# Side-chain swaps in a nanobody against the ribosomal protease Prp

The target was the ribosomal processing cysteine protease Prp from Lactobacillales.

Target sequence: MIKVQFKENQDKHFVSMEISGHAMAGDYGEDVVCAGVSALSIALVNNLERMAGIQALVESDPEAGYLYVELPRELTAEQRALVDILFEQCQLALKEDIASNYPDYVQYVQG

Starting nanobody, numbered sequentially rather than by an antibody scheme: EVQLVESGGGVVQPGGSLRLSCVASRIPFRLYRMAWYRQTPGNQRDWLATIRALGSTEYADSVKGRFTVSRDNAKNTVYLQMNSLRPEDTALYYCRDEIYDYWGQGTLVTVSS

Here is the predicted structure of the unmutated complex.
């Protein structure tokens, strides 16, 4: 079971995204879903740099299926606007487009 | 200059409904996170609801299930639909741009029998 969680601060600004869980070898449906989750997650990290110039704190363990992305505490208003959209699009894709359609493989954890 | 103009306030009986509007000018509205707050005399402004650029919403527990925030990007407008109104909902209601922290002037809602 892949678990996806987003965290927000008291002002409802995004703080982090955490993905954990194991891909089961030989499960075709899980392999496709894992590839989708990975593509969205990697795109988020790369687009934070490309669009907002942000180097997030990234902790990963690919063998454990673990990825953690944390935003810097201080962002300009322009960076915050870009980050807000980038995180929201990733959150909606993981929650509504993947977890909602593949509940046996992905659980969206309310943070 | 950025301007946020609220409207739709008025006097309503308990159990009634009102729809507030906030028209934004001179911002790329579709990219902005918007929120509603309210304030009673002598108190801080209380957060009520947020709507993000892509439509995700969040609500304060005190209004969840009764209030609905929505947006119309073609009209640069954010709405607050208020149902099942109670006397404790009497307040001055403000919209806010949560990216650059602009505030509107407020619109008064009075709920009285």
């Amino acid at each position: 079971m892949i678990k996806v969680q987003f965290k927000e601060n008291q002002d409802k600004h995004f703080v982090s995204m955490e993905i954990s869980g194991h891909a089961m070898a030989g499960d075709y449906g899980e392999d496709v879903v894992c590839a989708g989750v990975s593509a969205l997650s990697i795109a988020l990290v790369n687009n934070l740099e490309r669009m907002a110039g942000i180097q997030a704190l990234v902790e990963s363990d690919p063998e454990a299926g673990y990825l953690y992305v944390e935003l810097p505490r201080e962002l300009t208003a322009e960076q915050r606007a870009l980050v807000d959209i980038l995180f929201e699009q990733c959150q909606l894709a993981l929650k509504e487009d993947i977890a909602s359609n593949y509940p046996d493989y992905v659980q969206y954890v309310q943070g | 200059e950025v301007q946020l103009v609220e409207s739709g306030g008025g006097v309503v009986q308990p159990g009634g409904s009102l729809r507030l509007s906030c028209v934004a000018s001179r911002i790329p509205f579709r990219l902005y996170r918007m929120a509603w707050y309210r304030q009673t005399p002598g108190n801080q402004r209380d957060w009520l609801a947020t709507i993000r650029a892509l439509g995700s919403t969040e609500y304060a527990d005190s209004v969840k299930g009764r209030f609905t925030v929505s947006r119309d990007n073609a009209k640069n407008t954010v709405y607050l639909q208020m149902n099942s109104l109670r006397p404790e909902d009497t307040a001055l209601y403000y919209c806010r741009d949560e990216i650059y922290d602009y505030w509107g002037q407020g619109t008064l809602v009075t709920v009285s029998s």

All structures and effects here were computed, and none was confirmed by experiment.

## 1. E98Q

Mutant E98Q preserved predicted binding, so the starting design stayed as the baseline. In the binder's CDR3, Glu98 only grazed the target's His13, and Gln98 grazed Asp11 and His13. The binder's Arg33 lost its hydrogen bond to the target's Asp11 backbone. Removing such a peripheral charge apparently mattered little by itself.

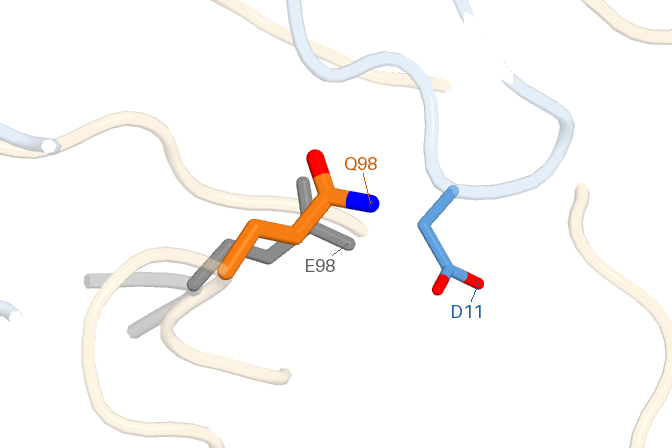
E98Q beside the target's Asp11, with the old side chain in gray, the new one in orange and the target in blue. These views use one predicted model apiece and draw its polar contacts as dashes; the text follows the consensus of the predictions, so the two can differ.

## 2. S56T and E58K

With S56T and E58K in CDR2, the binder's modelled grip held steady, and neither swap was kept. Thr56 retained serine's hydrogen bonds to the target's Glu88 and added packing on Leu92. Glu58 had sat near the like-charged target Glu8, whereas Lys58 formed a salt bridge with it. Both changes looked sensible, so the contacts did not explain the flat result.

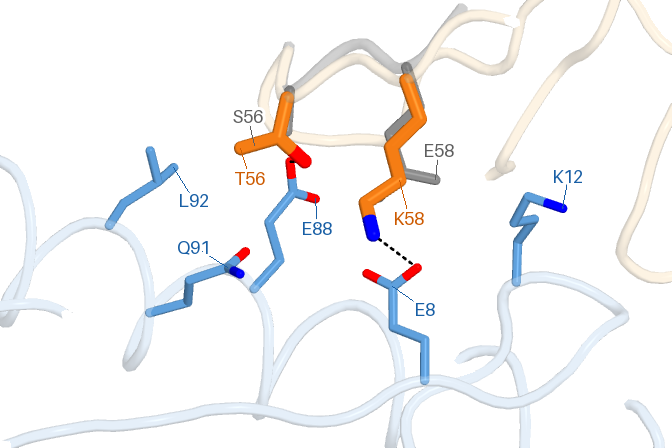
S56T and E58K with the target's Glu8, Lys12, Glu88 and Leu92.

## 3. E58R and E98Q

Placed in the baseline, E58R and E98Q shifted predicted binding favorably, and both were carried forward. Arg58 replaced repulsion from the target's Glu8 with a salt bridge, despite lying near the target's positive Lys12. Gln98 now hydrogen-bonded to the target's Asp11 backbone and, through its own backbone, to His13.

Since E98Q alone had been neutral, the gain probably came from Arg58 or from the combination. Lysine had bridged to Glu8 without a gain, so positive charge alone seemed insufficient.

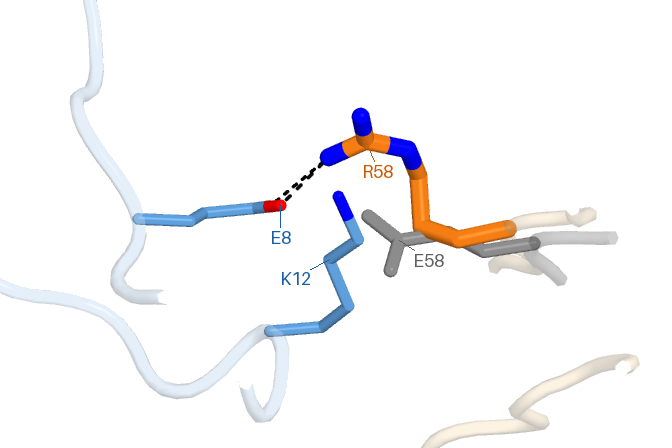
E58R with the target's Glu8 and Lys12.

## 4. R33K and R96L

The R33K/R96L mutant left computed binding about the same and was not adopted. In CDR1, Lys33 reproduced arginine's hydrogen bonds to the backbone of the target's Asp11 and Lys12, along with its salt bridge to Asp84. In CDR3, Arg96 had only brushed the target's Asp11, so leucine had little to lose.

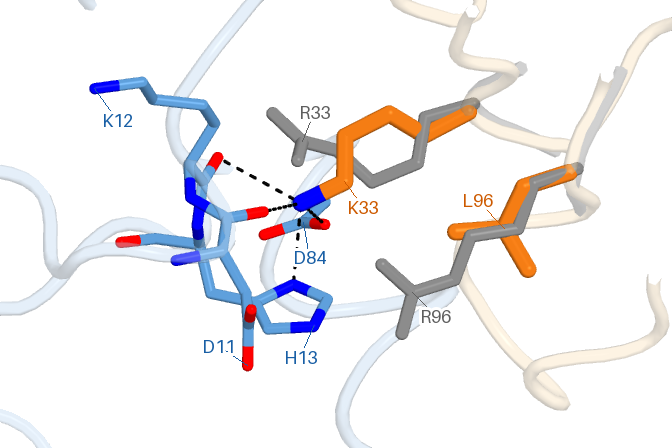
R33K and R96L with the target's Asp11, Lys12, His13 and Asp84.

## 5. R58A and I99D

With R58A and I99D present, the predicted hold loosened sharply, and the baseline stood. Ala58 gave up the salt bridge to the target's Glu8. In CDR3, Ile99 had packed on the target's helical Ala77 and Ala81, while Asp99 brought a negative charge close to Asp84. The binder's Gln98 also lost its hydrogen bonds. Either swap could have done the damage.

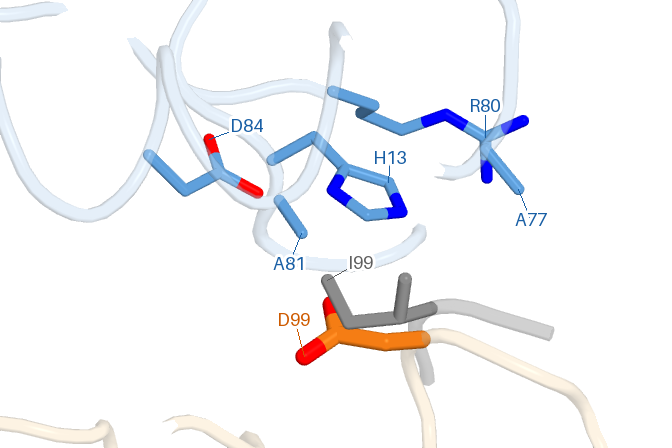
I99D with the target's Ala77, Arg80, Ala81 and Asp84.

## 6. I99V and D101N

Adding I99V and D101N moved modelled binding unfavorably, so both were dropped. Val99 still packed on the target's Ala77 and Ala81, and neither Asp101 nor Asn101 made a lasting contact. Valine may have covered the helix less fully, or the neighboring swap may have altered CDR3, but the contacts offered no clear explanation.

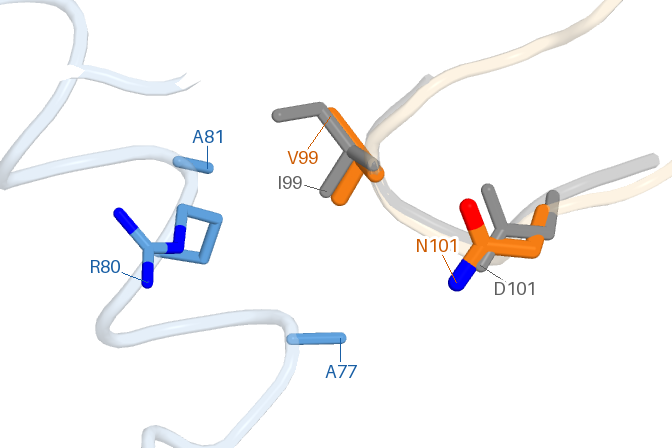
I99V and D101N with the target's Ala77, Arg80 and Ala81.

## 7. R52Q and I99G

Mutant R52Q/I99G greatly diminished predicted binding and was discarded. The model could not place it reliably, leaving only the old contacts as a guide. Arg52 in CDR2 had formed a salt bridge with the target's Glu8, hydrogen-bonded to the Lys12 backbone and packed on Phe14 and Glu88. Glutamine lacks that charge and reach, and Gly99 had no side chain to lay against the target's helix. Both losses were plausible causes.

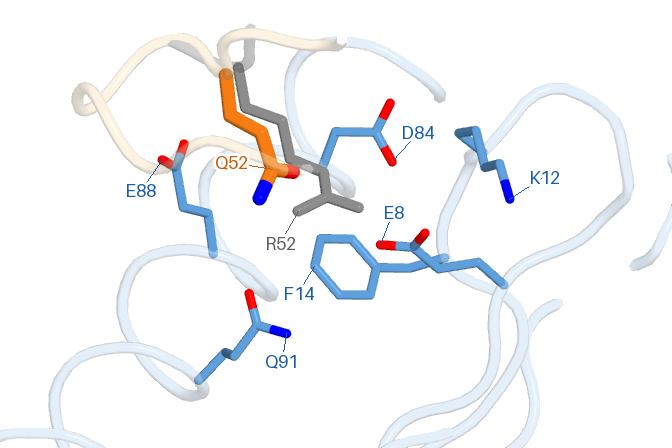
R52Q with the target's Glu8, Lys12, Phe14 and Glu88.

## 8. R33S

With R33S, the binder's computed hold tightened, making this mutant the new baseline. Ser33 merely skimmed the target's Asp84, giving up arginine's salt bridge there and its hydrogen bonds to the Asp11 and Lys12 backbone. Meanwhile the binder's Arg96 gained a salt bridge to the target's Asp11. Removing a long, positive side chain may have made room for that pairing, a reminder that a residue with many contacts can still be worth replacing.

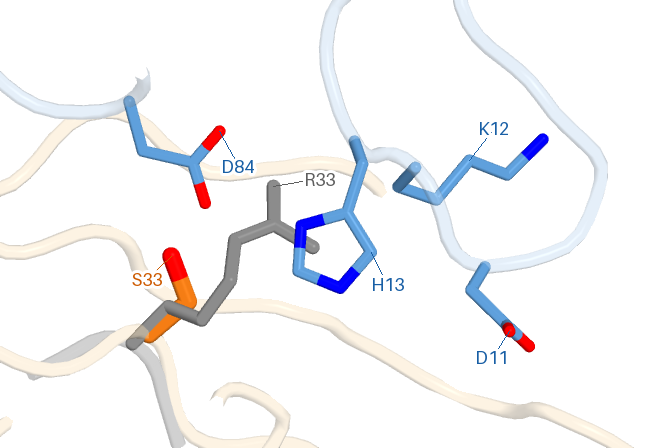
R33S with the target's Asp11, Lys12, His13 and Asp84.

## 9. L54F and R58K

Introducing L54F and R58K set predicted binding back severely, and neither was kept. No trustworthy bound structure emerged. Leu54 in CDR2 had packed on the target's Glu88, Gln89 and Leu92, with its backbone hydrogen-bonded to Glu88. A rigid ring may have fitted poorly there, although the exchange of Arg58 for lysine could also have contributed.

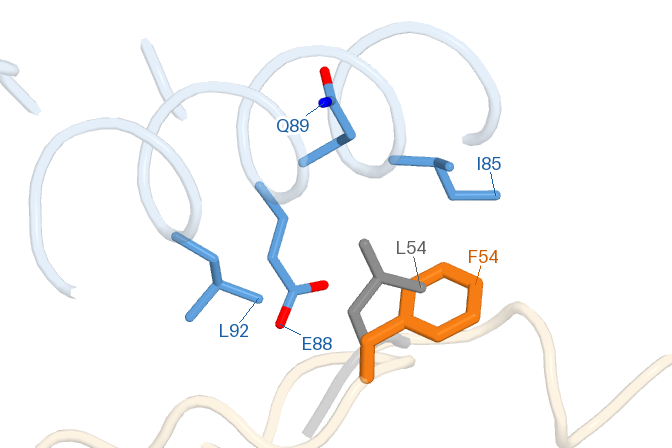
L54F with the target's Ile85, Glu88, Gln89 and Leu92.

## 10. L31W and T50D

The L31W/T50D mutant showed much weaker modelled binding and was set aside. Trp31 in CDR1 packed on the target's Ile85, as leucine had. Thr50 in CDR2 had rested against the target's Lys12, but Asp50 hardly reached it despite the opposite charge. The binder's Arg96 and Gln98 both lost their bonds to the target's Asp11, suggesting that the added bulk, the added charge or both had disturbed the fit at that loop.

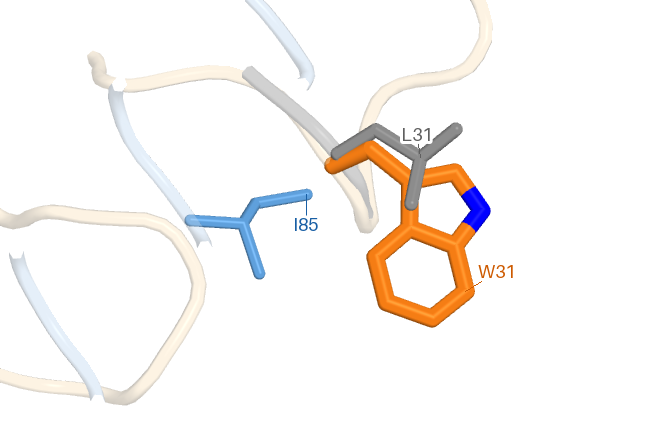
L31W with the target's Ile85.

## 11. S56T and R58S

Once S56T and R58S were in, the predicted grip loosened, so the baseline was unchanged. Thr56 again kept the hydrogen bonds to the target's Glu88 and reached Leu92. Ser58 made no stable contact, presumably being too short to span the gap to the target's Glu8. The lost salt bridge was the likelier cause, though neither swap was tested alone.

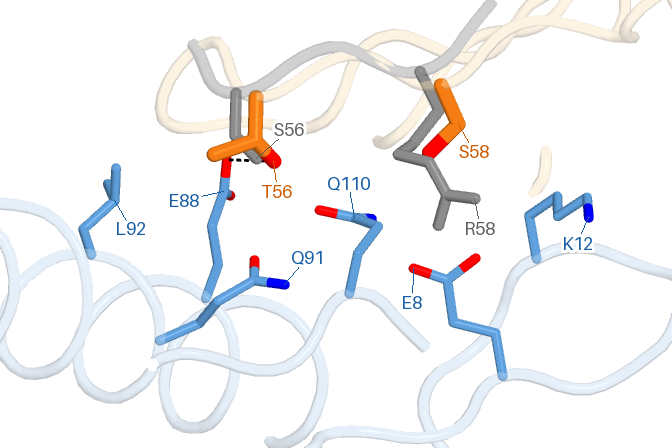
S56T and R58S with the target's Glu8, Lys12, Glu88 and Leu92.

## 12. S56T and R58E

Putting S56T and R58E into the baseline shifted computed binding unfavorably, and the pair was dropped. Thr56 behaved as before, while Glu58 restored the like-charge encounter with the target's Glu8. The binder's Ile99 also lost packing on the target's Arg80. Together with the previous mutant, this supported a preference for arginine at binder position 58.

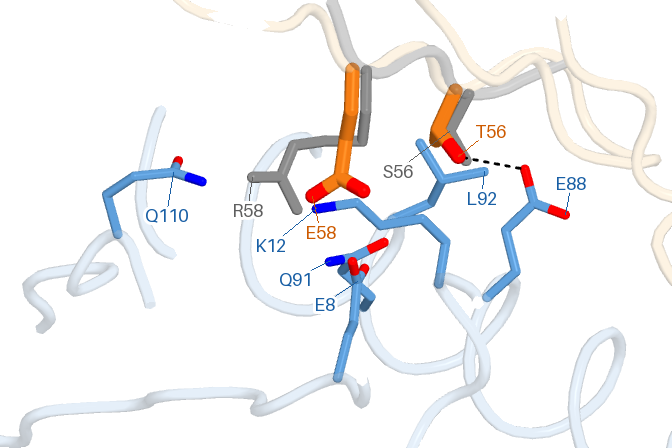
S56T and R58E with the target's Glu8, Lys12, Glu88 and Leu92.

## 13. G55I and R96Y

Mutant G55I/R96Y cut predicted binding substantially and went no further. The backbone of Gly55 in CDR2 had hydrogen-bonded to the target's Glu88, which Ile55 scarcely contacted. Glycine can adopt turn shapes that branched residues resist, which might explain that loss. Tyr96 also surrendered the salt bridge to the target's Asp11. Replacing Arg96 had been tolerated in mutant 4, but that bridge had not yet formed.

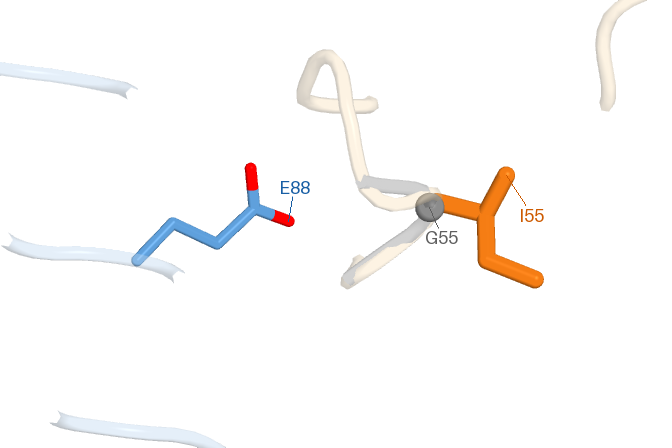
G55I with the target's Glu88.

## 14. S56F and I99D

With S56F and I99D, the modelled hold slackened markedly, and both were rejected. Phe56 spread across the target's Glu88, Gln91, Leu92 and Lys95 and kept its backbone hydrogen bond to Glu88, but had no hydroxyl to offer. Asp99 retained packing on the target's Ala81, lost Ala77 and Arg80, and again sat near Asp84. The ring's wider contact evidently could not offset the losses.

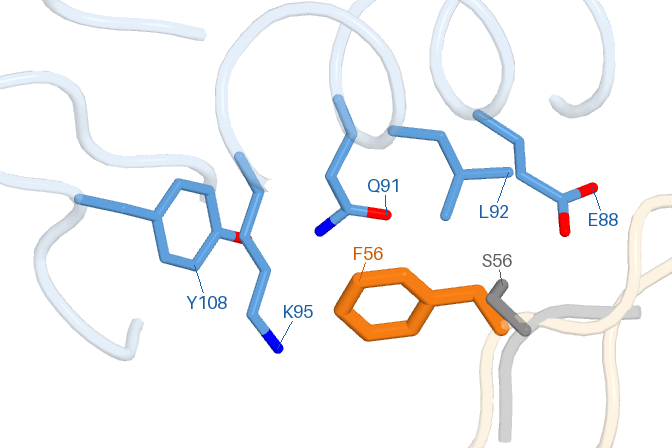
S56F with the target's Glu88, Gln91, Leu92 and Lys95.

## 15. A53R and Y100H

Adding A53R and Y100H pushed predicted binding far down, so the baseline remained. The bound arrangement was too uncertain to read. Ala53 in CDR2 had packed on the target's Ile85 and hydrogen-bonded to Glu88 through its backbone, while Tyr100 in CDR3 had packed on the target's Ala77. Arginine may have crowded the first site, and the smaller, more polar histidine may have covered the second poorly.

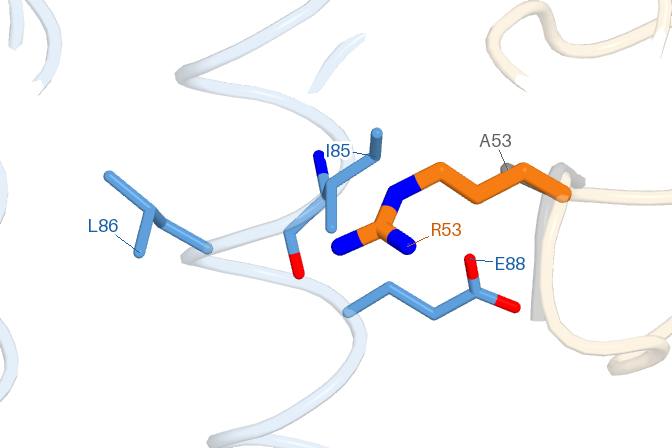
A53R laid onto the earlier design's pose, with the target's Ile85, Leu86 and Glu88.

## 16. A53K

Mutant A53K diminished computed binding and was not retained. Lys53 kept alanine's contacts with the target's Ile85 and Glu88 but formed no salt bridge. The binder's Leu31 lost its packing on Ile85, and its neighbor Tyr32 took over. This single swap suggested that a long, charged side chain disturbed the hydrophobic patch, consistent with the arginine mutant.

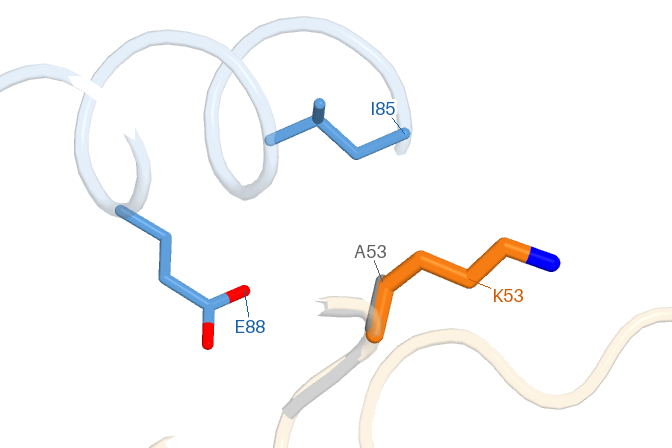
A53K with the target's Ile85 and Glu88.

## 17. S56R

With S56R alone, the predicted grip weakened drastically, and the swap was discarded. Ser56 had hydrogen-bonded to the target's Glu88 through both backbone and side chain, whereas the mutant gave no dependable pose. Arginine might seem a natural partner for glutamate, but this site probably needed a short hydrogen-bond donor held close to the backbone.

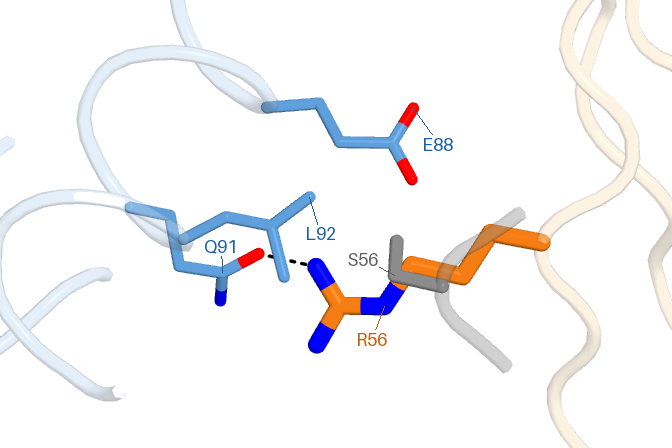
S56R with the target's Glu88, Gln91 and Leu92.

## 18. S33Q and S56T

Placed in the baseline, S33Q and S56T moved modelled binding favorably, and both were kept. Where Ser33 had only skimmed the target's Asp84, Gln33 hydrogen-bonded to the Asp11 and Lys12 backbone. It thus recovered bonds the original arginine had made, while the binder's Arg96 kept its salt bridge. Thr56 preserved the bonds to the target's Glu88 and added packing on Leu92. Neither swap was tested alone, so the gain belonged to the pair.

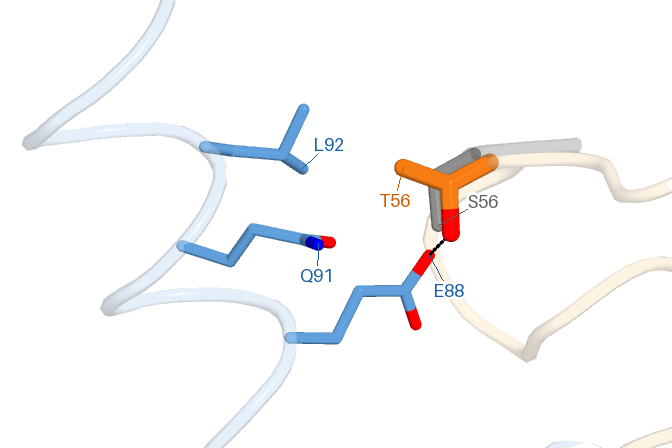
S56T with the target's Glu88, Gln91 and Leu92.

## The final design

Mutant 18 was the best overall, with a confidently modelled interface and far better predicted binding than the start. Relative to the starting nanobody, it carried R33Q, S56T, E58R and E98Q.

Final sequence: EVQLVESGGGVVQPGGSLRLSCVASRIPFRLYQMAWYRQTPGNQRDWLATIRALGTTRYADSVKGRFTVSRDNAKNTVYLQMNSLRPEDTALYYCRDQIYDYWGQGTLVTVSS

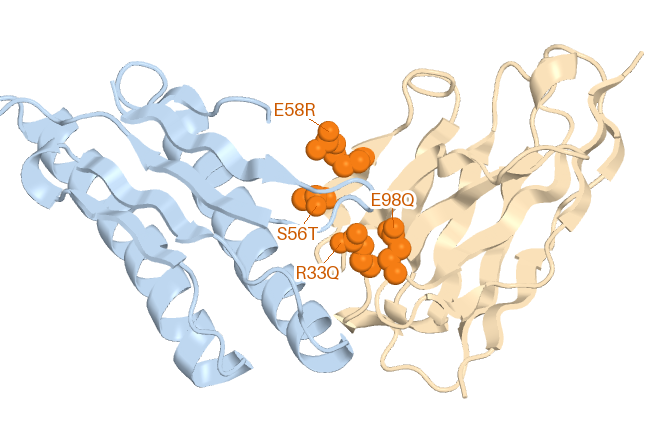
The whole final complex, with the target in pale blue, the binder in pale orange and side chains that differ from the start as orange spheres.

## What the predictions favored against Prp

At the target's Glu88, the predictions favored a compact CDR2 that offered backbone hydrogen bonds from Ala53, Leu54, Gly55 and residue 56. Binder position 56 suited a small hydroxyl side chain, serine or threonine, and Leu54 supplied packing on the target's Gln89 and Leu92.

The target's Glu8 was best met by the binder's Arg52 and Arg58. The target's loop from Asp11 to His13 suited neutral hydrogen-bonding side chains at binder positions 33 and 98, both glutamine in the final design, with Arg96 pairing with Asp11. The binder's Trp47 and Thr50 packed on the target's Lys12.

Along the target's helix, the predictions favored nonpolar contact: the binder's Leu31 and Ala53 on Ile85, Ile99 on Ala77, Arg80 and Ala81, and Tyr100 on Ala77.

The clearest things to avoid, each shown by a single swap, were lysine at binder position 53 and arginine at 56. Paired swaps also argued, less directly, against acidic residues at 50, 58 or 99, extra bulk at 31 or 54 to 56, and shortening Arg52, Arg58 or Ile99.